Interviewer: A tryptophan on a target helix lies where both helices of a 73-residue minibinder meet it. The target is an EF-hand domain-containing protein from jawed vertebrates.

Target sequence: MNTTDGTGHLNLQEFKHLWNKIKQWKLVFTRFDTDKSSTISSFEMRNALTEAGFQLNIQLYDIICMRYANEHMELDFDSYISCLVRLEGMFRAFKAFDRDGDGLIKLNVFQWLQLTMYA

Starting binder: SKEEIKMLKEFLEVMLEIMESDIEGYKELEKEMDPEERKEQKKIFKKLMKAYKDTMKDVKKMIKILEEELENN

The two are predicted to dock like this:
């Protein structure tokens, strides 16, 4: 379903804004990578996700860490970006589904488990 | 229930459409970048496209599973 015509200045402005957001995600990762290992701990991941604009409950955060963190409970940059891309897509799709929502986490735990644990 | 499965499938289809639109938008943005910025940002751009493709692959698998559930009933 196309709610927009898929062209025009607003689409370019939206993508410029999203590109700036991606650049901010890189800066956030770099700030939390304090030991310059090119990884961040799962604890730092919680703080990084919050600063990137995602307010998650602890249960969902734990599931995300199980999916994206390695055996040492650390995430490299590739895993960090993959997590954020999935979260961004999920929240944008949820907002399109929940027209009257406030944009914060309103999905029940079951729906999030199915969406984040599959693969 | 069939209605819940159908709603979850539609949600995932919206998610997939959003991600496809993002990929096309990033390709258009890359064409408008200065050659120097394009070279500077090439590494993160590749990582971003890979993340999108991998996530879309997972979403397509989930959609296929849900389609099979709908057919079995």
């Amino acid at each position: 379903m196309n709610t927009t015509d898929g062209t025009g200045h607003l689409n370019l402005q939206e993508f410029k804004h999203l590109w700036n957001k991606i650049k901010q995600w890189k800066l956030v990762f770099t700030r939390f990578d304090t030991d310059k290992s090119s990884t961040i701990s799962s604890f730092e991941m919680r703080n990084a996700l919050t600063e990137a604009g995602f307010q998650l409950n602890i249960q969902l955060y734990d599931i995300i860490c199980m999916r994206y963190a390695n055996e040492h409970m650390e995430l490299d940059f590739d895993s960090y970006i993959s997590c954020l891309v999935r979260l961004e897509g999920m929240f944008r799709a949820f907002k399109a589904f929940d027209r009257d929502g406030d944009g914060l986490i309103k999905l029940n735990v079951f729906q999030w488990l199915q969406l984040t644990m599959y693969a | 229930s069939k209605e819940e499965i159908k709603m979850l499938k539609e949600f995932l289809e919206v998610m997939l459409e959003i991600m496809e639109s993002d990929i096309e938008g990033y390709k258009e943005l890359e064409k408008e970048m200065d050659p120097e910025e394009r070279k500077e940002q090439k590494k993160i751009f590749k990582k971003l496209m890979k993340a999108y493709k991998d996530t879309m692959k997972d979403v397509k698998k989930m959609i296929k599973i849900l389609e099979e559930e709908l057919e079995n009933n």

How does the binder sit?

Designer: These structures and outcomes all come from computer prediction, not measurement. Both binder helices touch that tryptophan, target Trp19. The first also covers target Ala93 and Phe97, and the second runs past target Val85 and Arg86.

Interviewer: What do the binder replacements Leu29Met, Leu48Phe and Ala51Ser do?

Designer: They are predicted to diminish binding sharply, leaving no reliable pose. Both leucines originally touch target Trp19, and Ala51 sits against target Ile81, Ser82 and Val85. Added bulk or polarity may spoil that fit.

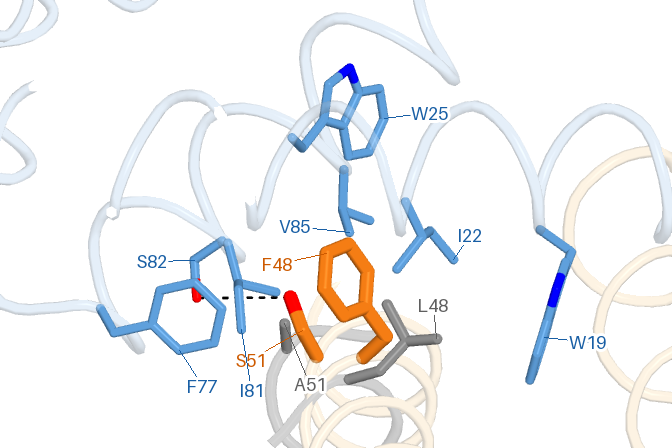
Leu48Phe and Ala51Ser near target Trp19, Ile22 and Val85, with old side chains gray, new ones orange and target residues blue. The close-ups each come from a single predicted structure, whose polar contacts are dashed; the text goes by what most predictions agree on, which may be fewer bonds.

Interviewer: And Glu10Gln, Ile44His and Met62Phe?

Designer: This variant is far inferior by the score, with its placement uncertain. In the baseline, Glu10 touches target Phe97, Ile44 touches target Lys26, and Met62 has no steady partner. These contacts single out no cause.

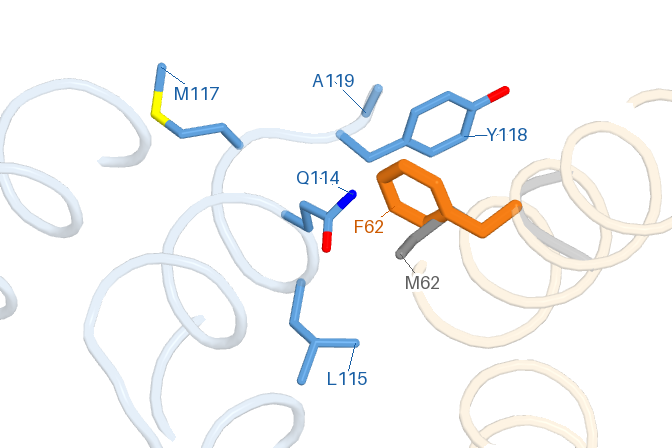
Met62Phe, overlaid on the earlier pose, near target Leu115, Tyr118 and Ala119.

Interviewer: What about Ile18Tyr, Leu29Phe and Asp58Val?

Designer: The modelled interface deteriorates badly, and no clear pose emerges. Valine cannot keep Asp58's salt bridges to target Arg67 and Arg86, and the rings may crowd target Arg92, Ala93 and Trp19.

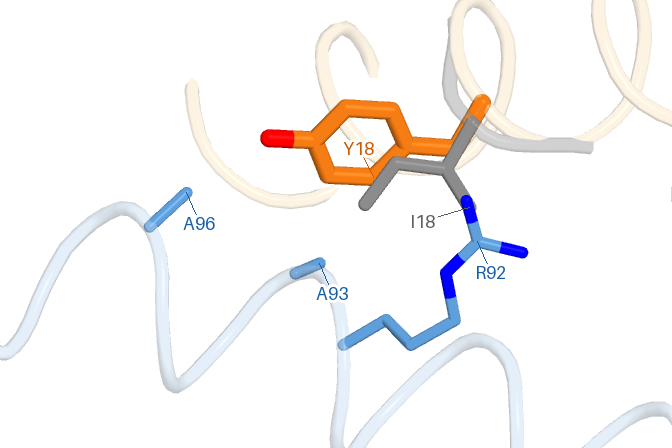
Ile18Tyr beside target Arg92, Ala93 and Ala96.

Interviewer: Suppose we take Glu10Gln, Glu17Asp and Leu48Lys.

Designer: Predicted binding falls steeply, without a trustworthy pose. Lysine would bring charge to where Leu48 meets target Trp19 and Ile22, a plausible but unproven cause.

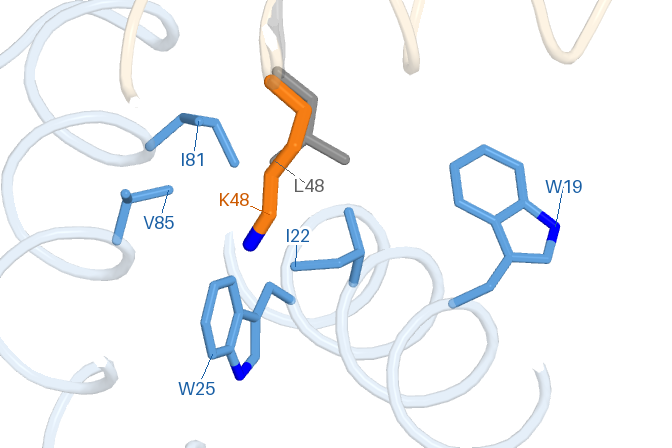
Leu48Lys, overlaid on the earlier pose, near target Trp19 and Ile22.

Interviewer: How do Phe11Arg, Met15Thr, Glu17Asp and Ala51Ile fare?

Designer: Far worse by the score, and the binder finds no definite position. Phe11 normally lies against target Ala93, Phe94 and Phe97, with Met15 alongside. Polar side chains probably suit that greasy surface poorly.

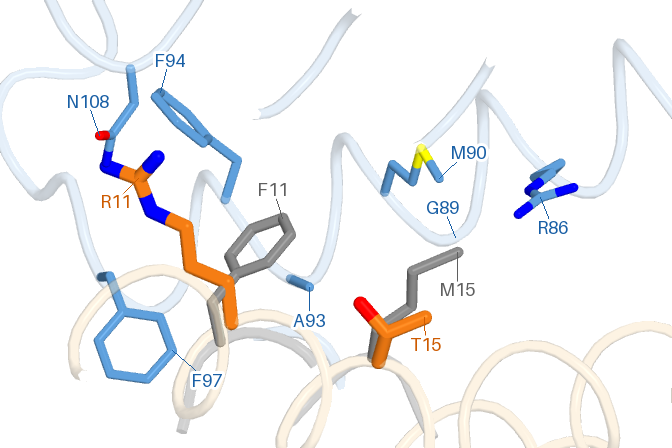
Phe11Arg and Met15Thr near target Met90, Ala93, Phe94 and Phe97.

Interviewer: And Met15Ile, Met33Phe and Ile44Leu?

Designer: The score is essentially level, so the baseline stays. Leu44 adds target Trp19, Ile22, Lys23 and Phe77, while Ile15 gives up target Arg86 and Gly89. Phe33 still touches target Trp19. Gains and losses may cancel.

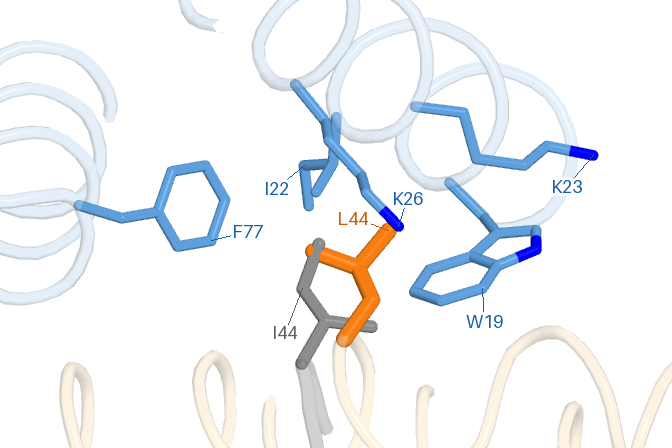
Ile44Leu among target Trp19, Ile22, Lys23, Lys26 and Phe77.

Interviewer: What happens with Glu10Lys, Tyr26Phe and Leu29Arg?

Designer: The modelled interface deteriorates severely, with no dependable pose. Tyr26 and Leu29 both start against target Trp19, and arginine may be unwelcome so near target Lys16.

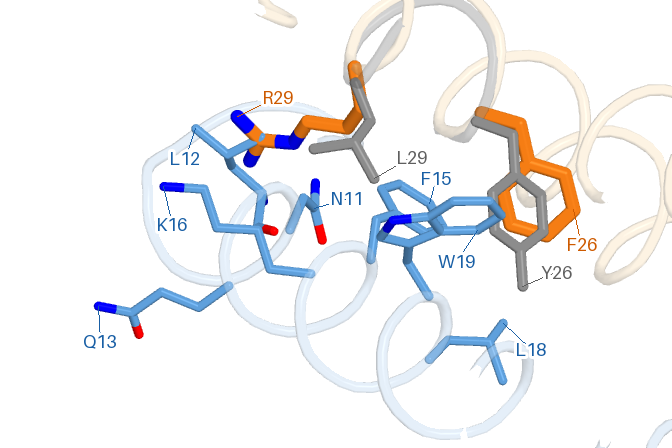
Tyr26Phe and Leu29Arg, overlaid on the earlier pose, near target Phe15, Lys16 and Trp19.

Interviewer: And Glu10Met, Leu12Ile and Asp22Lys?

Designer: These are predicted to diminish binding greatly, and placement is unresolved. Asp22 forms a salt bridge with target Arg92, so lysine could turn attraction into repulsion.

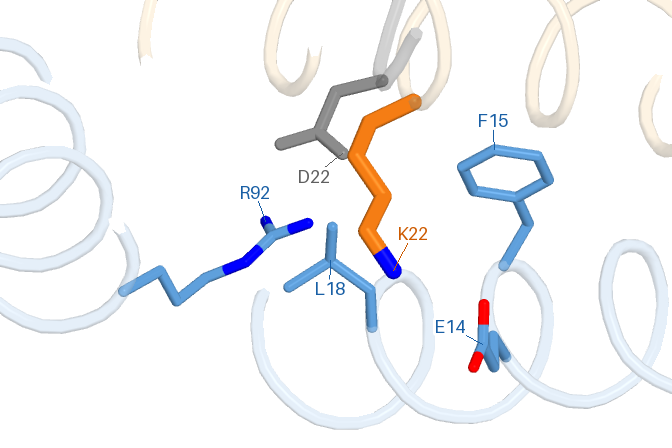
Asp22Lys, overlaid on the earlier pose, near target Phe15 and Arg92.

Interviewer: What about Glu4Met, Gln41Asn and Thr55Val?

Designer: The modelled interface improves greatly, and this becomes the baseline. Met4 reaches target Trp112, where glutamate had no steady contact. Val55 keeps target Arg86 and adds Ser82, Asn41 stays on target Trp19, and binder Leu8 gains target Thr116. More nonpolar contact probably helps, though no replacement is isolated.

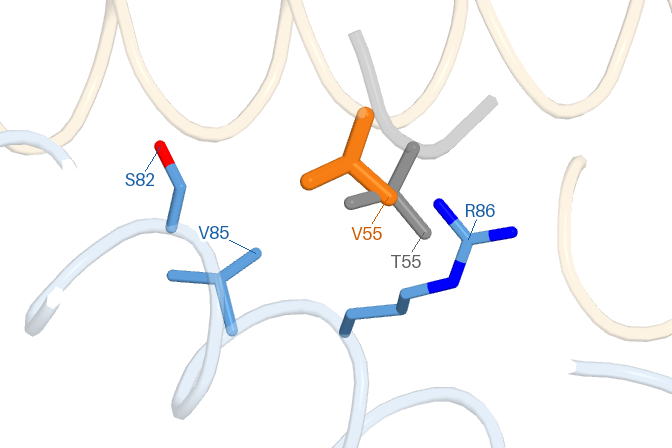
Thr55Val beside target Ser82, Val85 and Arg86.

Interviewer: How about Leu8Pro, Met15Phe and Glu17Arg?

Designer: That variant is far inferior by the score. Pro8 trades target Thr116 for Gln111, Gln114 and Leu115, Phe15 loses target Ala93, and Arg17 still only grazes target His9. Binder Phe11 loses target Trp112 and Thr116, perhaps because proline distorts the first helix.

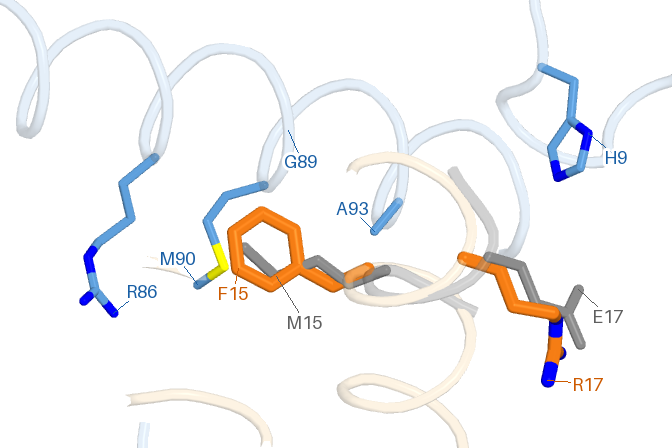
Met15Phe and Glu17Arg near target His9, Met90 and Ala93.

Interviewer: And Asp22Val, Val55Ser and Met62Leu?

Designer: Predicted binding drops heavily, with no convincing pose. Val22 cannot form the salt bridge to target Arg92, and Ser55 offers less nonpolar surface to target Ser82 and Arg86. Either could matter, as could altering Met62, which now touches target Ala119.

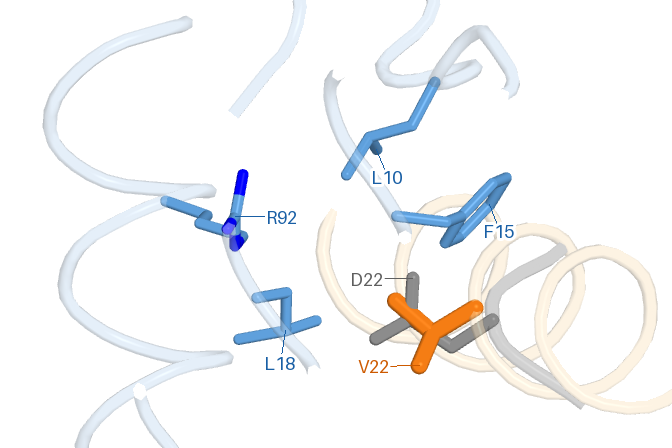
Asp22Val near target Phe15, Leu18 and Arg92.

Interviewer: Consider Glu17Lys, Asp22Gly, Tyr26Ser and Asp58Glu.

Designer: By the score it is far inferior, and the pose is uncertain. The charge facing target Arg92 goes, as does the ring covering target Phe15, Trp19 and Ile22. Glycine may also loosen the helix.

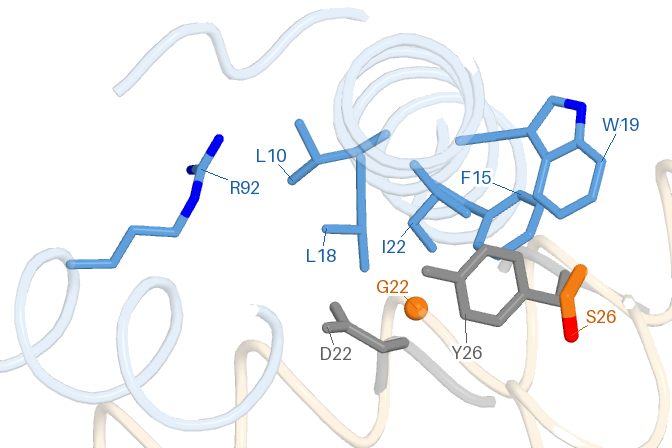
Tyr26Ser and Asp22Gly near target Phe15, Trp19, Ile22 and Arg92.

Interviewer: What do Leu8Gln, Ile44Met, Lys47His and Asp58Glu do?

Designer: They are predicted to boost binding, and all four enter the baseline. Flexible Met44 keeps target Lys26 and Phe77 while adding Trp19 and Ile81. His47 hydrogen-bonds to target Asp78 in place of a salt bridge, and Glu58 pairs with target Arg67 instead of Arg86. Gln8 leaves target Thr116 and only brushes the surface. Methionine's reach is one possible explanation.

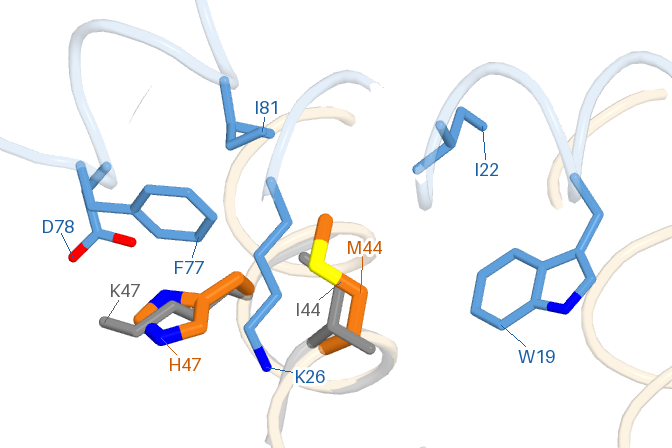
Ile44Met and Lys47His near target Trp19, Phe77, Asp78 and Ile81.

Interviewer: And Glu10Arg, Phe11Ala, Glu32Asn and Lys50Leu?

Designer: The modelled interface deteriorates. Phe11 fills a pocket of target Met90, Ala93, Phe94, Phe97, Trp112 and Thr116, whereas alanine reaches only Phe97 and Leu115, probably leaving a gap. Asn32 also loses the salt bridge to target Lys16.

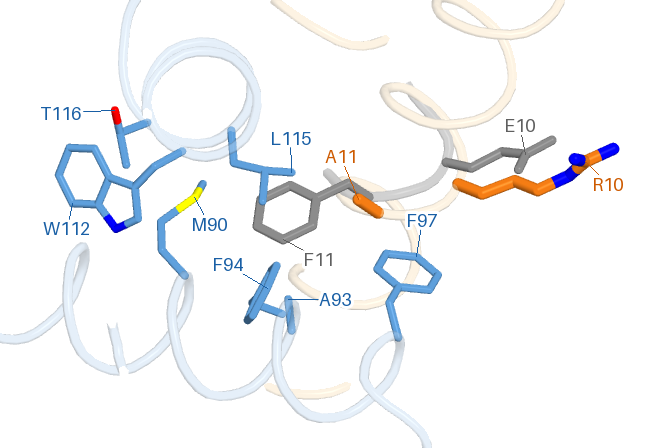
Phe11Ala and Glu10Arg near target Phe94, Phe97 and Trp112.

Interviewer: What about Glu10Lys, Tyr26Phe, Glu32Asp and Ala51Tyr?

Designer: This one is inferior by the score. Phe26 adds target Trp19, but Asp32 misses target Lys16. Tyr51 hydrogen-bonds to target Tyr68 while leaving Ile81 and Val85. Binder Phe11 and Met15 also shed contacts, so the larger ring may disturb the fit.

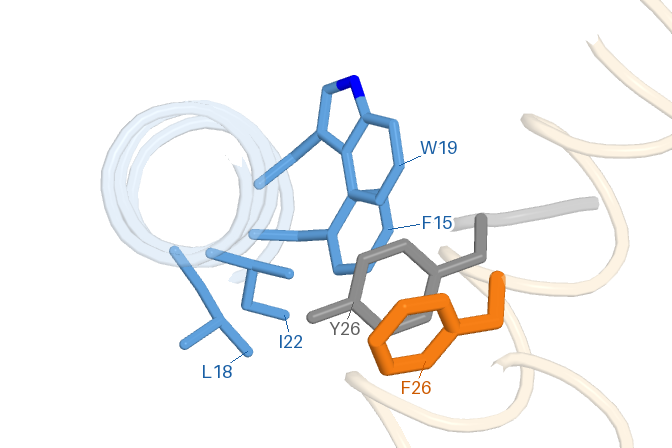
Tyr26Phe beside target Phe15, Trp19 and Ile22.

Interviewer: And Val14Ile, Met19Leu and Glu32Lys?

Designer: Predicted binding hardly changes, and the baseline is kept. Ile14 adds target Phe97 to Ala93, and Leu19 skims target Val85 as methionine does. Lys32 loses the bridge to target Lys16, suggesting that this pair is dispensable or its loss is offset.

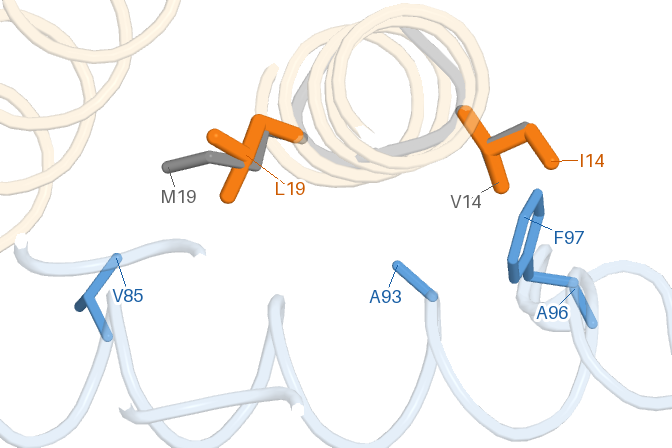
Val14Ile and Met19Leu near target Val85, Ala93 and Phe97.

Interviewer: How do Phe11Tyr, Glu32Ala and Val55Tyr compare?

Designer: They are predicted to diminish binding. Tyr11 keeps most pocket contacts and hydrogen-bonds to the backbone of target Met90. Ala32 loses target Lys16, and Tyr55 trades target Ser82 for Met90. Binder Met44 and Ala51 both leave target Ile81, so bulk may be lifting the second helix.

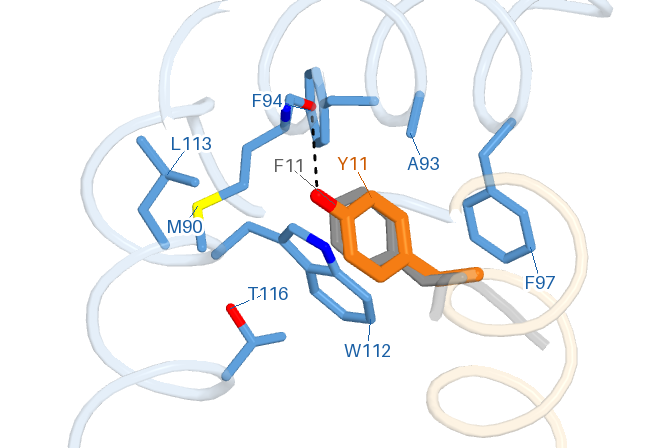
Phe11Tyr among target Met90, Phe94, Phe97 and Trp112.

Interviewer: And Glu10Tyr, Met19Arg and Glu58Ile?

Designer: The modelled interface deteriorates drastically, leaving no credible pose. Ile58 cannot pair with target Arg67, and Arg19 would bring positive charge near target Val85 and Arg86. Either might contribute.

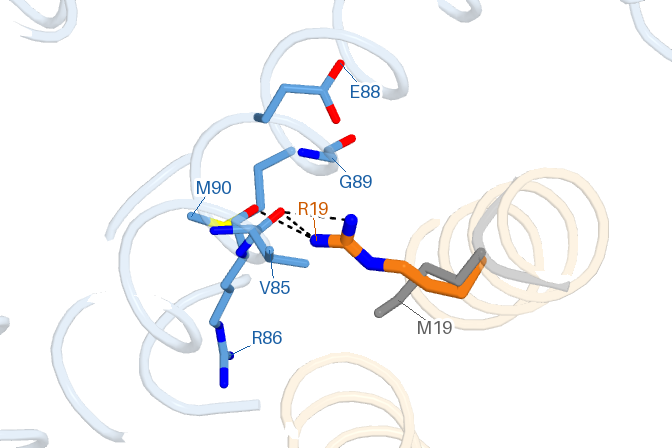
Met19Arg near target Val85, Arg86 and Glu88.

Interviewer: What about Phe11His, Met15Gly, Asp22Ser and Asn41Ser?

Designer: The variant is far inferior by the score, and the binder shifts. His11 leaves the pocket for target Arg92, Gly15 has no steady contact, Ser22 loses its salt bridge, and Ser41 only grazes target Trp19. Several anchors seem to go together.

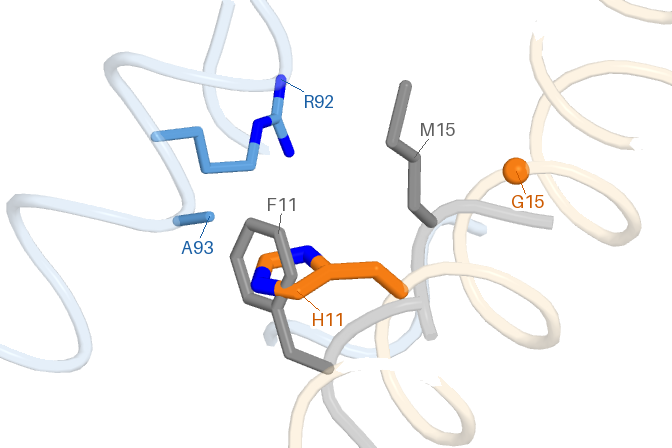
Phe11His and Met15Gly near target Arg92 and Ala93, with the old binder overlaid on the new pose.

Interviewer: Which design comes out best overall?

Designer: The one carrying Glu4Met, Leu8Gln, Gln41Asn, Ile44Met, Lys47His, Thr55Val and Asp58Glu. It is far superior to the start by the score, with a confidently predicted interface.

Final binder: SKEMIKMQKEFLEVMLEIMESDIEGYKELEKEMDPEERKENKKMFKHLMKAYKDVMKEVKKMIKILEEELENN

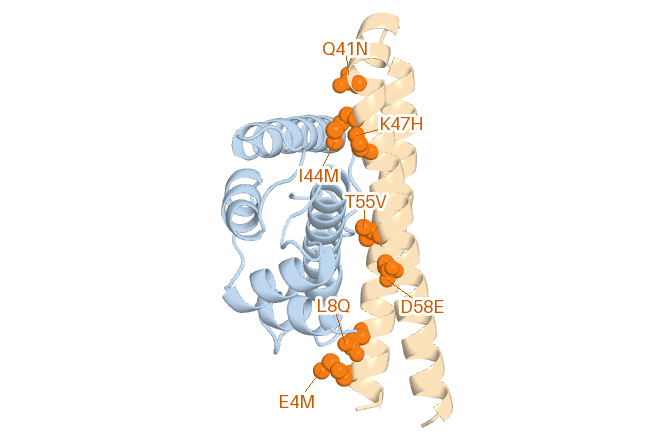
The whole final complex, with the target pale blue, the binder pale orange and side chains differing from the start as orange spheres.

Interviewer: So what does this target want?

Designer: The predictions favor nonpolar cover for two regions. Around target Phe97 and Trp112, that means binder Phe11 in the pocket, flanked by Met15 and Met4. Around target Trp19, it means binder Tyr26, Leu29, Leu48 and a long, flexible residue like Met44. Compact side chains, Ala51 and Val55, suit the target helix bearing Ser82 and Val85. Acids at binder positions 22 and 58 match target Arg92 and Arg67, and binder His47 meets target Asp78.

The predictions argue against shrinking Phe11, putting charge into the nonpolar patches, removing those two acids, or placing rings at 51 and 55 or proline in the first helix. Since every variant combines replacements, each of these preferences remains an inference.